# Designing a minibinder for the ribonuclease P protein component

The target is the ribonuclease P protein component from Candidatus Berkelbacteria.

Target sequence: MLAKNNRLRDKKTISYIFKNGKRTNGSFFSLIYLPANENNFKAVFLIAKKVSKKATRRNRIRRLLSEAVRLIQKEKNLPKINLVVRVLFDPKEVKLDNIKKDFEKCFEKLS

Starting binder sequence: NRKRQIFEDLFQYIVLLMEDDNGYDYDYDYDKEVDYEAAESDEELAQAAVLAYNFYLVKNGKEPLSEAEKEKALALARDLLASQ

Every structure and binding effect described here is a computer prediction, and none is measured.

## 1. Leu17Trp and Tyr28Trp

Are Leu17Trp and Tyr28Trp likely to strengthen binding? No, they probably weaken it. Leu17, in the binder's first helix, rests against the target's Lys11 and Ile14, while Tyr28, in its strand, lies against the target's Leu46. The variant has no reliable placement, perhaps because tryptophan is too bulky at one site or both. The starting design remains the best so far, the incumbent.

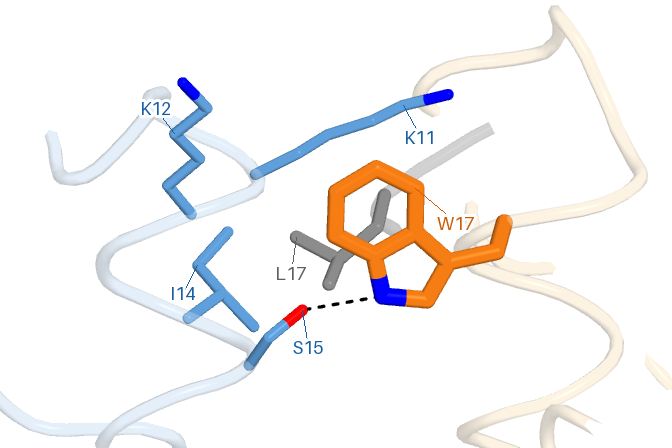
Leu17Trp beside the target's Lys11, Ile14 and Ser15, with the old side chain gray, the new one orange and target residues blue. Throughout, dashed lines are the polar contacts of just the one model drawn; a bond that most other predictions lack is treated as absent in the text.

## 2. Leu17Asp and Asn60Trp

Can I order Leu17Asp with Asn60Trp without worrying about losing binding? No, binding likely drops. Aspartate puts a charge where leucine covers the target's Ile14, and tryptophan replaces a second-helix asparagine that hydrogen-bonds to the target's Lys49. Either could be responsible, and the model cannot settle on an arrangement. The incumbent stays.

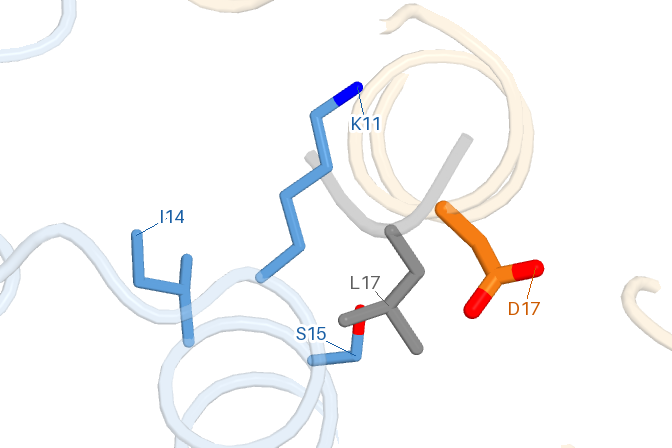
Leu17Asp near the target's Lys11, Ile14 and Ser15.

## 3. Ile6Leu and Gly23Asp

Should Ile6Leu with Gly23Asp be considered a gain-of-binding variant? Yes, it is predicted to gain binding, and it becomes the incumbent. The contacts do not explain why: neither position touches the target steadily, before or after, and the binder's Gln12 even loses touch with the target's Phe18. Leucine may suit the first helix better, or the loop aspartate may complement a positively charged target.

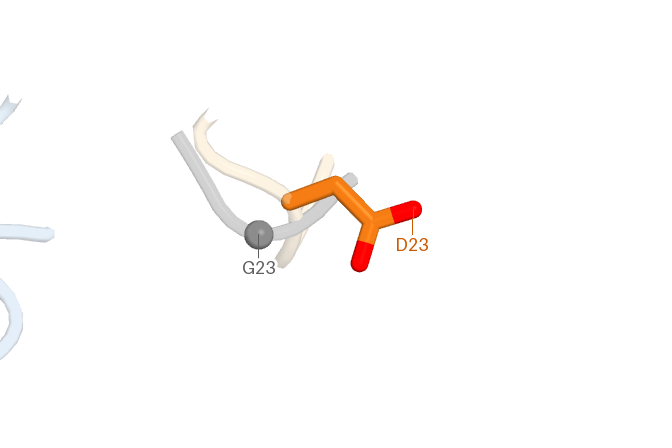
Gly23Asp, with no target residue close enough to be drawn.

## 4. Gln12Leu and Ser83Ala

Would Gln12Leu and Ser83Ala help or hurt the interaction? They are predicted to help greatly, and both join the incumbent. In the first helix, Gln12 touches the target's Leu46 and hydrogen-bonds to its Arg86. Leucine gives up that bond but nestles against Phe18, Leu46 and Arg86, plausibly burying a greasy patch more fully. In the third helix, alanine keeps serine's contact with the target's Lys19. The binder's Asp27 also gains a salt bridge to the target's Arg62. Leu12 is the likelier contributor, though the pair cannot be separated.

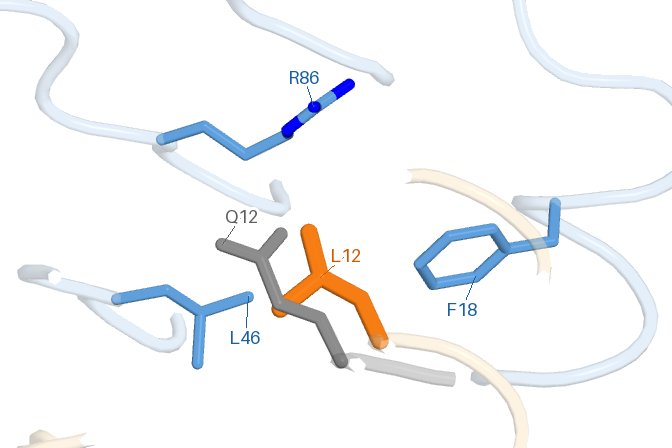
Gln12Leu among the target's Phe18, Leu46 and Arg86.

## 5. Glu8Lys and Tyr28Leu

Should I prioritize Glu8Lys with Tyr28Leu when choosing binders to make? No, predicted binding falls sharply, so the incumbent stands. Glu8, in the first helix, forms salt bridges with the target's Lys50 and Arg86, which should repel a lysine. Tyr28 lies along the target's Leu46, Ile47 and Ala48 and pairs its backbone with Ile47 and Lys49; leucine may cover that stretch less well. No trustworthy complex emerges to separate these explanations.

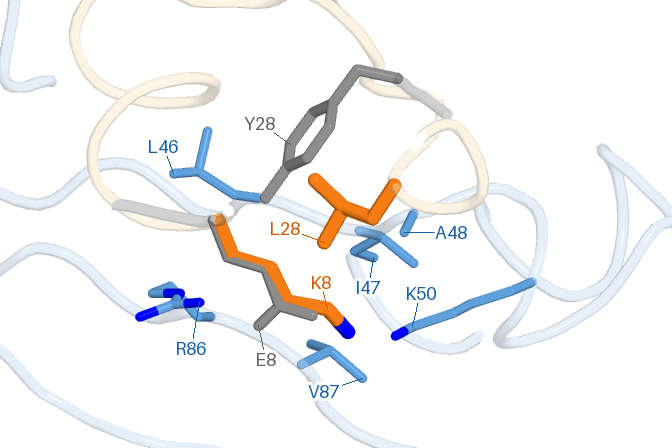
Tyr28Leu and Glu8Lys, overlaid on the earlier design's pose, near the target's Leu46, Ile47, Ala48, Lys50 and Arg86.

## 6. Glu19His and Leu80Tyr

Are Glu19His and Leu80Tyr likely to strengthen binding? No, they probably weaken it greatly, and neither is kept. The binder's loop residue Glu19 makes a backbone hydrogen bond with the target's Lys11, and Leu80, in the third helix, leans on the target's Phe18 and Lys19. The variant's position is uncertain. Losing an acid near a lysine could cost attraction, and a ring may not fit leucine's space.

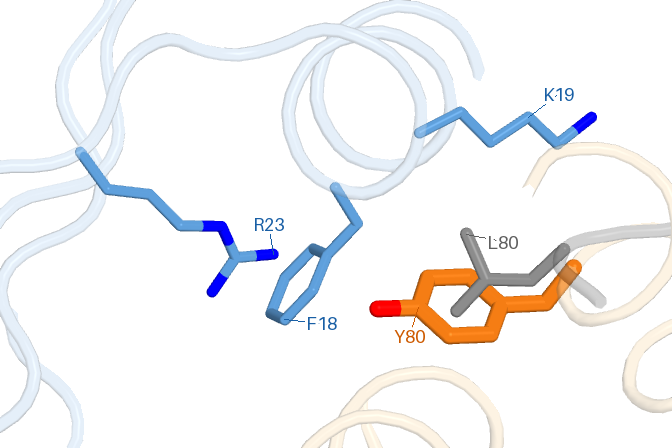
Leu80Tyr beside the target's Phe18, Lys19 and Arg23.

## 7. Tyr26Asp and Ala83Ser

Can I order Tyr26Asp with Ala83Ser without risking binding? No, binding likely drops steeply, and the incumbent is unchanged. Tyr26, in the binder's strand, covers the target's Leu46 and pairs its backbone with Ile47. Aspartate offers little nonpolar surface and tends to disfavor strands, which may be why no convincing complex forms. Ala83Ser restores the original serine by the target's Lys19, so it seems the lesser suspect.

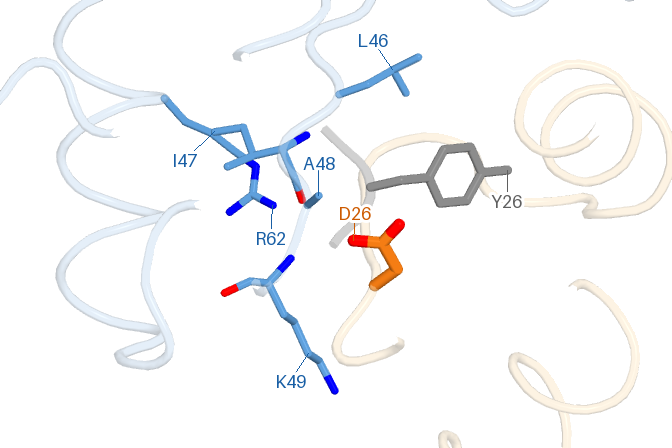
Tyr26Asp, overlaid on the earlier design's pose, near the target's Leu46, Ile47 and Arg62.

## 8. Tyr13Phe and Leu80Phe

Should Tyr13Phe with Leu80Phe count as a gain-of-binding variant? No, it suffers a large predicted loss and is set aside. Tyr13, in the first helix, rests on the target's Ser15 and Phe18 and hydrogen-bonds to Ser15. Phenylalanine lacks the hydroxyl for such a bond, while position 80 again receives a ring beside the target's Phe18 and Lys19. With the docking unresolved, either could be to blame.

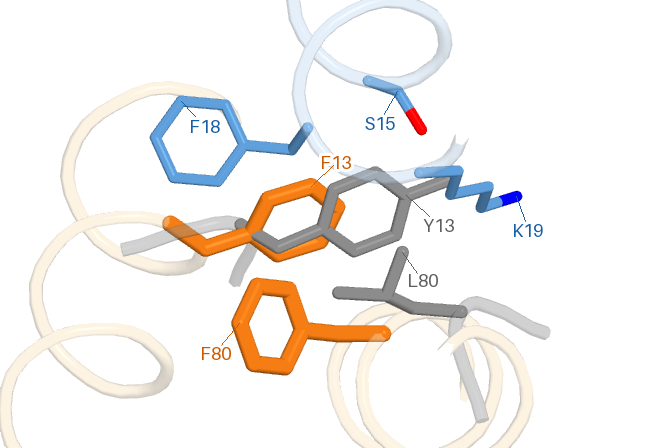
Tyr13Phe and Leu80Phe around the target's Ser15, Phe18 and Lys19.

## 9. Asp9Tyr and Tyr13Val

Would Asp9Tyr and Tyr13Val help or hurt? They are expected to hurt badly, so the incumbent holds. Asp9, in the first helix, forms salt bridges with the target's Arg23 and Arg86, which neutral tyrosine cannot do. Valine, a turn further along, is probably too short to reproduce Tyr13's contacts with the target's Ser15 and Phe18. The model finds no dependable fit.

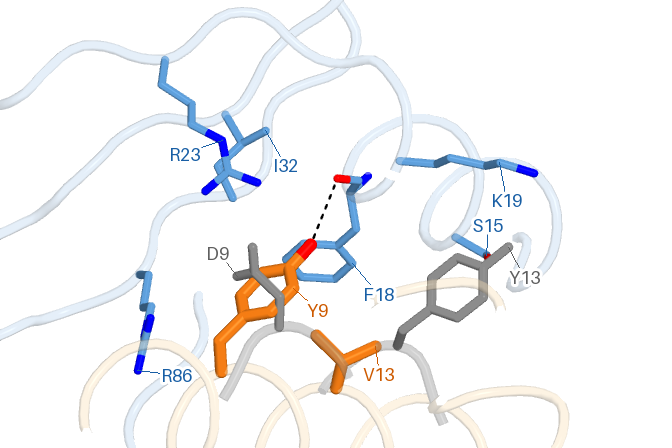
Asp9Tyr and Tyr13Val near the target's Ser15, Phe18, Arg23 and Arg86.

## 10. Leu12Ile and Asp25Phe

Should I prioritize Leu12Ile with Asp25Phe? There is no particular reason to, since predicted binding is about unchanged, and the incumbent stays. Isoleucine still touches the target's Phe18 and Arg86 but misses Leu46. In the binder's strand, Asp25 sits against the target's Phe45 and Arg62 and hydrogen-bonds to the Phe45 backbone. Phenylalanine loses that bond, keeps those neighbors and reaches the target's Met1. Both substitutions may be harmless, or their effects may cancel.

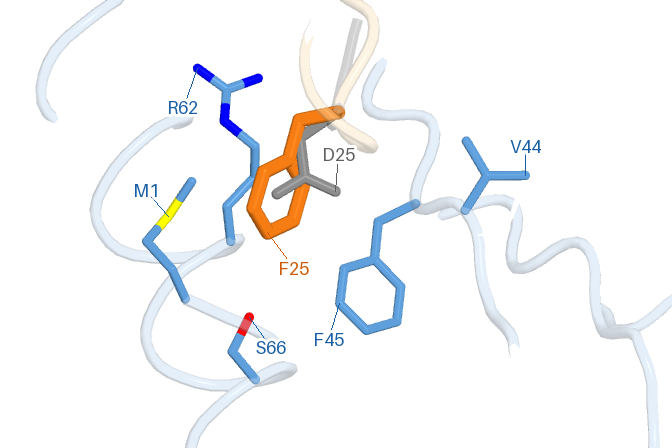
Asp25Phe beside the target's Met1, Phe45 and Arg62.

## 11. Leu6Ile and Tyr26Asp

Are Leu6Ile and Tyr26Asp likely to strengthen binding? No, they probably weaken it severely, and both are dropped. Position 6, which has no steady target contact, returns to its original residue. Aspartate again removes the ring over the target's Leu46, and again the binder cannot be placed with confidence. Similar losses here and in step 7 point toward the shared Tyr26Asp.

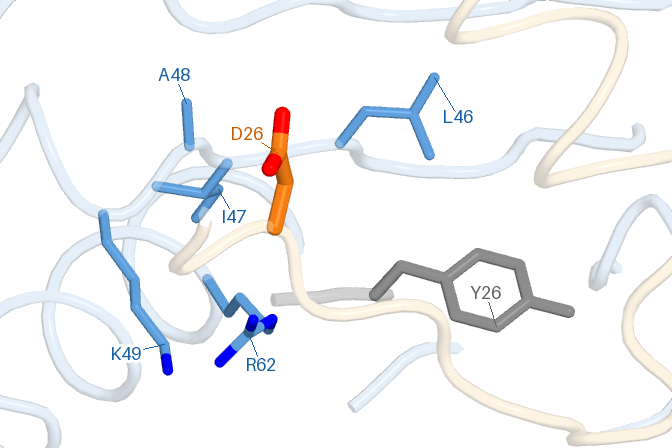
Tyr26Asp, superimposed on the earlier design's pose, alongside the target's Leu46, Ile47, Ala48 and Lys49.

## 12. Tyr30Glu and Gln84Met

Can I order Tyr30Glu with Gln84Met and expect to keep binding? No, binding likely drops, so the incumbent remains. Tyr30, in the loop after the binder's strand, lies against the target's Ala48 and Lys50. Glutamate forms a salt bridge with Lys50 but gives up that packing. At the binder's tip, Gln84 only grazes the target's Phe18, and methionine makes no lasting contact. An exposed salt bridge may not repay the loss of a ring.

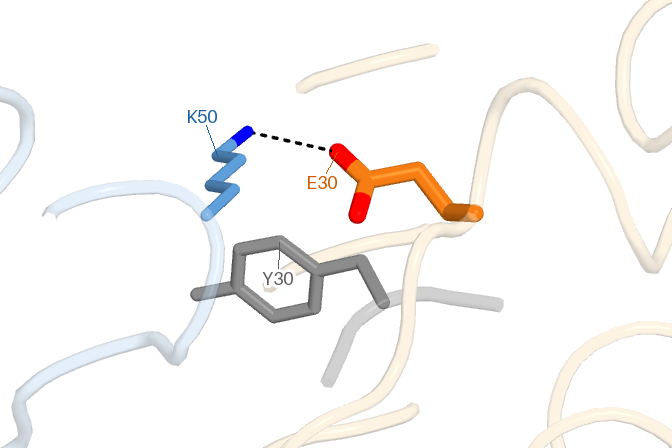
Tyr30Glu by the target's Lys50, with the old binder laid onto the new pose.

## 13. Asp9Asn and Leu12Ile

Is Asp9Asn with Leu12Ile a gain-of-binding variant? No, it is predicted to lose heavily and is discarded. Asparagine retains only a hydrogen bond to the target's Arg86, in place of salt bridges to Arg23 and Arg86. Ile12 again misses the target's Leu46. The binder's strand also loosens, as Asp27 loses its salt bridge to the target's Arg62 and Tyr28 its backbone bond to Lys49. Because Leu12Ile is tolerated in step 10, albeit with another partner, the missing charge is the likelier cause.

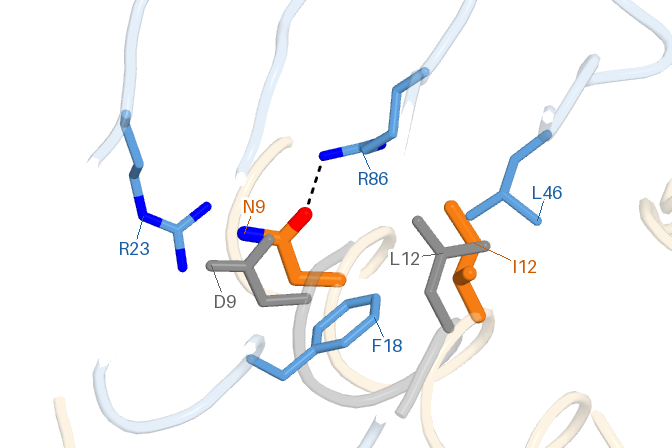
Leu12Ile and Asp9Asn near the target's Phe18, Arg23, Leu46 and Arg86.

## 14. Val15Leu and Asp27Glu

Would Val15Leu and Asp27Glu help or hurt? They are predicted to help, and this variant becomes the incumbent. In the binder's strand, Glu27 keeps aspartate's salt bridges to the target's Arg58 and Arg62 and now also rests against Lys49 and Arg62. The binder's Tyr24 gains hydrogen bonds to the backbones of the target's Leu2 and Phe45. The longer acid may seat the strand better. Position 15 has no steady target contact either way, but leucine could contribute by stabilizing the first helix.

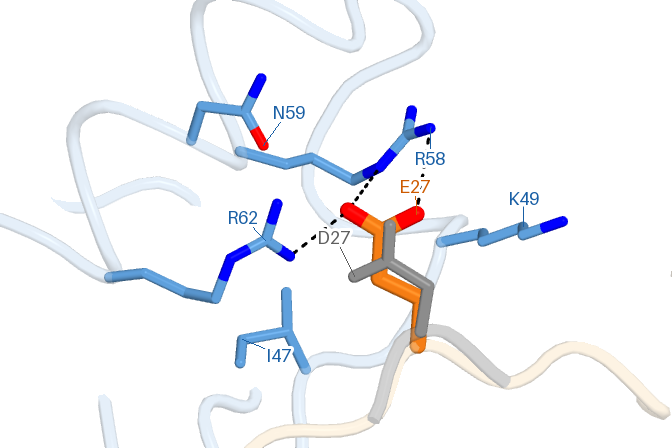
Asp27Glu among the target's Lys49, Arg58 and Arg62.

## 15. Leu16Trp and Asp23Tyr

Should I prioritize Leu16Trp with Asp23Tyr? No, predicted binding plunges, and the incumbent is retained. Leu16, in the first helix, fits among the target's Ile14, Phe18 and Leu46, where tryptophan may be too large. The binder's Asp23 only brushes the target's Arg9, though tyrosine does remove a potentially useful charge. The variant has no well-defined binding position.

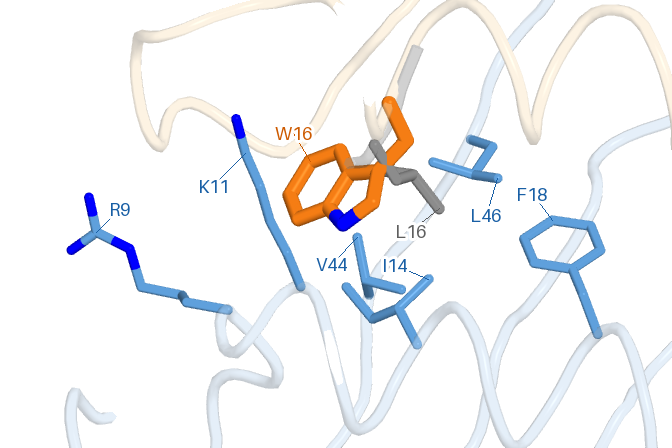
Leu16Trp amid the target's Ile14, Phe18, Val44 and Leu46.

## 16. Glu27Lys and Asp29Leu

Are Glu27Lys and Asp29Leu likely to strengthen binding? No, they probably weaken it greatly, and neither carries forward. Lys27 loses glutamate's salt bridges to the target's Arg58 and Arg62 and makes only fleeting contact with Arg62. In the following loop, Leu29 hardly reaches the target's Lys49, which Asp29 lies against. The binder's Asp25 loses its salt bridge to Arg62 too. Removing acids and adding a positive charge plausibly pushes the strand away from this basic patch.

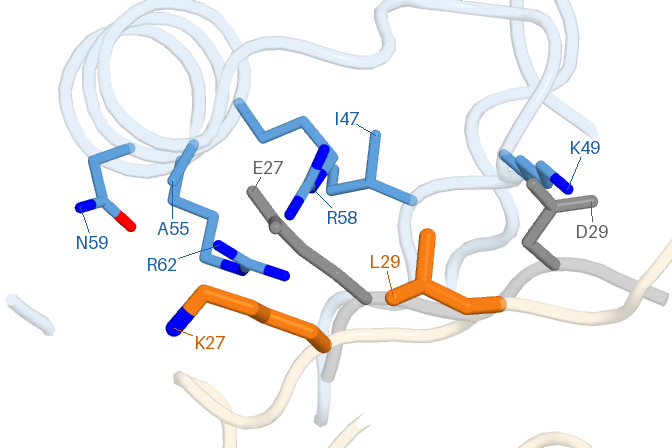
Glu27Lys and Asp29Leu near the target's Lys49, Arg58 and Arg62.

## 17. Gln5Leu and Leu12Phe

Can I order Gln5Leu with Leu12Phe without worrying about binding? No, it likely drops a long way, so the incumbent stands. Position 5, in the first helix, merely swaps a glancing contact with the target's Arg23 for one with Arg86. Phe12 keeps the target's Leu46 and Arg86 but loses Phe18, which both leucine and isoleucine touch. The binder's Tyr24 also loses its bonds to the target's Leu2 and Phe45, suggesting that the larger ring may shift the binder.

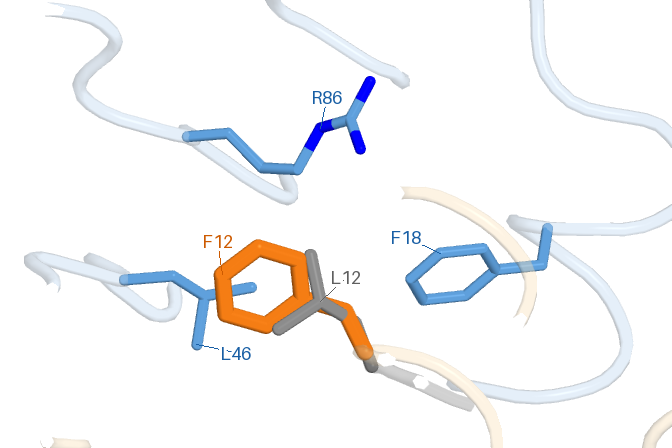
Leu12Phe beside the target's Phe18, Leu46 and Arg86.

## 18. Tyr13Glu and Asn22Trp

Should Tyr13Glu with Asn22Trp be considered a gain-of-binding variant? No, it shows a large predicted loss and is not adopted. Glutamate replaces the ring against the target's Ser15 and Phe18. Tryptophan replaces a loop asparagine that makes a backbone hydrogen bond with the target's Arg9. The resulting complex is too uncertain to interpret. Steps 8 and 9 also implicate Tyr13, although it never changes alone.

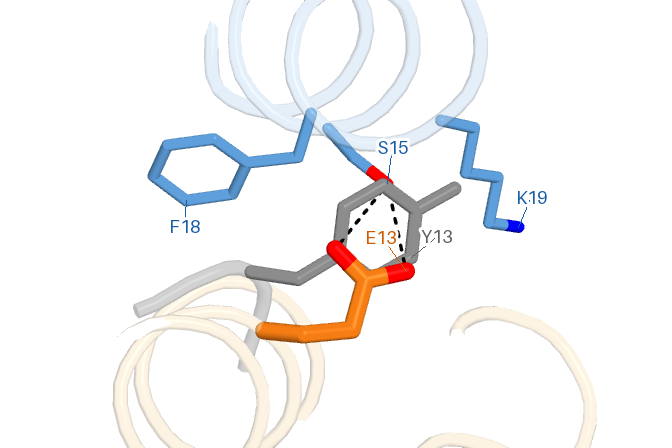
Tyr13Glu near the target's Ser15, Phe18 and Lys19.

## 19. Tyr26Phe and Asp79Trp

Would Tyr26Phe and Asp79Trp help or hurt? Neither, really, according to the prediction, so the incumbent stays. Phe26 preserves tyrosine's contacts with the target's Val44 and Leu46 and its backbone pairing with Phe45 and Ile47, suggesting that the ring matters more than the hydroxyl. In the third helix, Trp79 trades a salt bridge with the target's Lys19 for packing against Ser15, Tyr16 and Lys19, plus a backbone hydrogen bond with Lys19. The exchange may roughly balance.

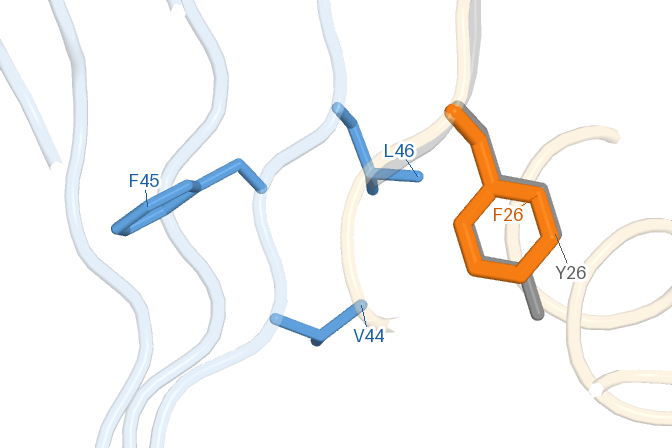
Tyr26Phe beside the target's Val44, Phe45 and Leu46.

## The best design and what this target wants

The best design comes from step 14 and carries Ile6Leu, Gln12Leu, Val15Leu, Gly23Asp, Asp27Glu and Ser83Ala. It is predicted to bind far better than the start, with a confidently modelled interface.

Final binder sequence: NRKRQLFEDLFLYILLLMEDDNDYDYEYDYDKEVDYEAAESDEELAQAAVLAYNFYLVKNGKEPLSEAEKEKALALARDLLAAQ

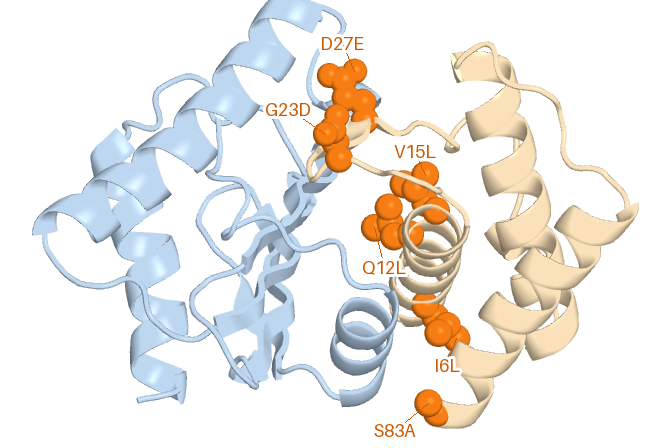
The whole final complex, with the target pale blue, the binder pale orange and side chains that differ from the start as orange spheres.

Because substitutions come in pairs, preferences at single positions are inferences. The predictions favor a nonpolar core over the target's Ile14, Phe18 and Leu46, supplied by the binder's Leu12, Leu16, Leu17 and Leu80, with Tyr13 bonding to the target's Ser15. They also favor a binder strand paired with the target's backbone from Phe45 to Lys49, with Tyr24 at its start, an aromatic ring at 26 and tyrosine at 28.

Around this core, the predictions favor acids facing the target's arginines: Glu8 toward Arg86, Asp9 toward Arg23 and Arg86, and Glu27 toward Arg58 and Arg62. Binder positions 25 and 79 appear more flexible, accepting aromatic side chains that add packing. The changes to avoid are bulky rings in place of the core leucines, replacement of Tyr13, aspartate at 26, loss of the charge at 9, and lysine at 8 or 27.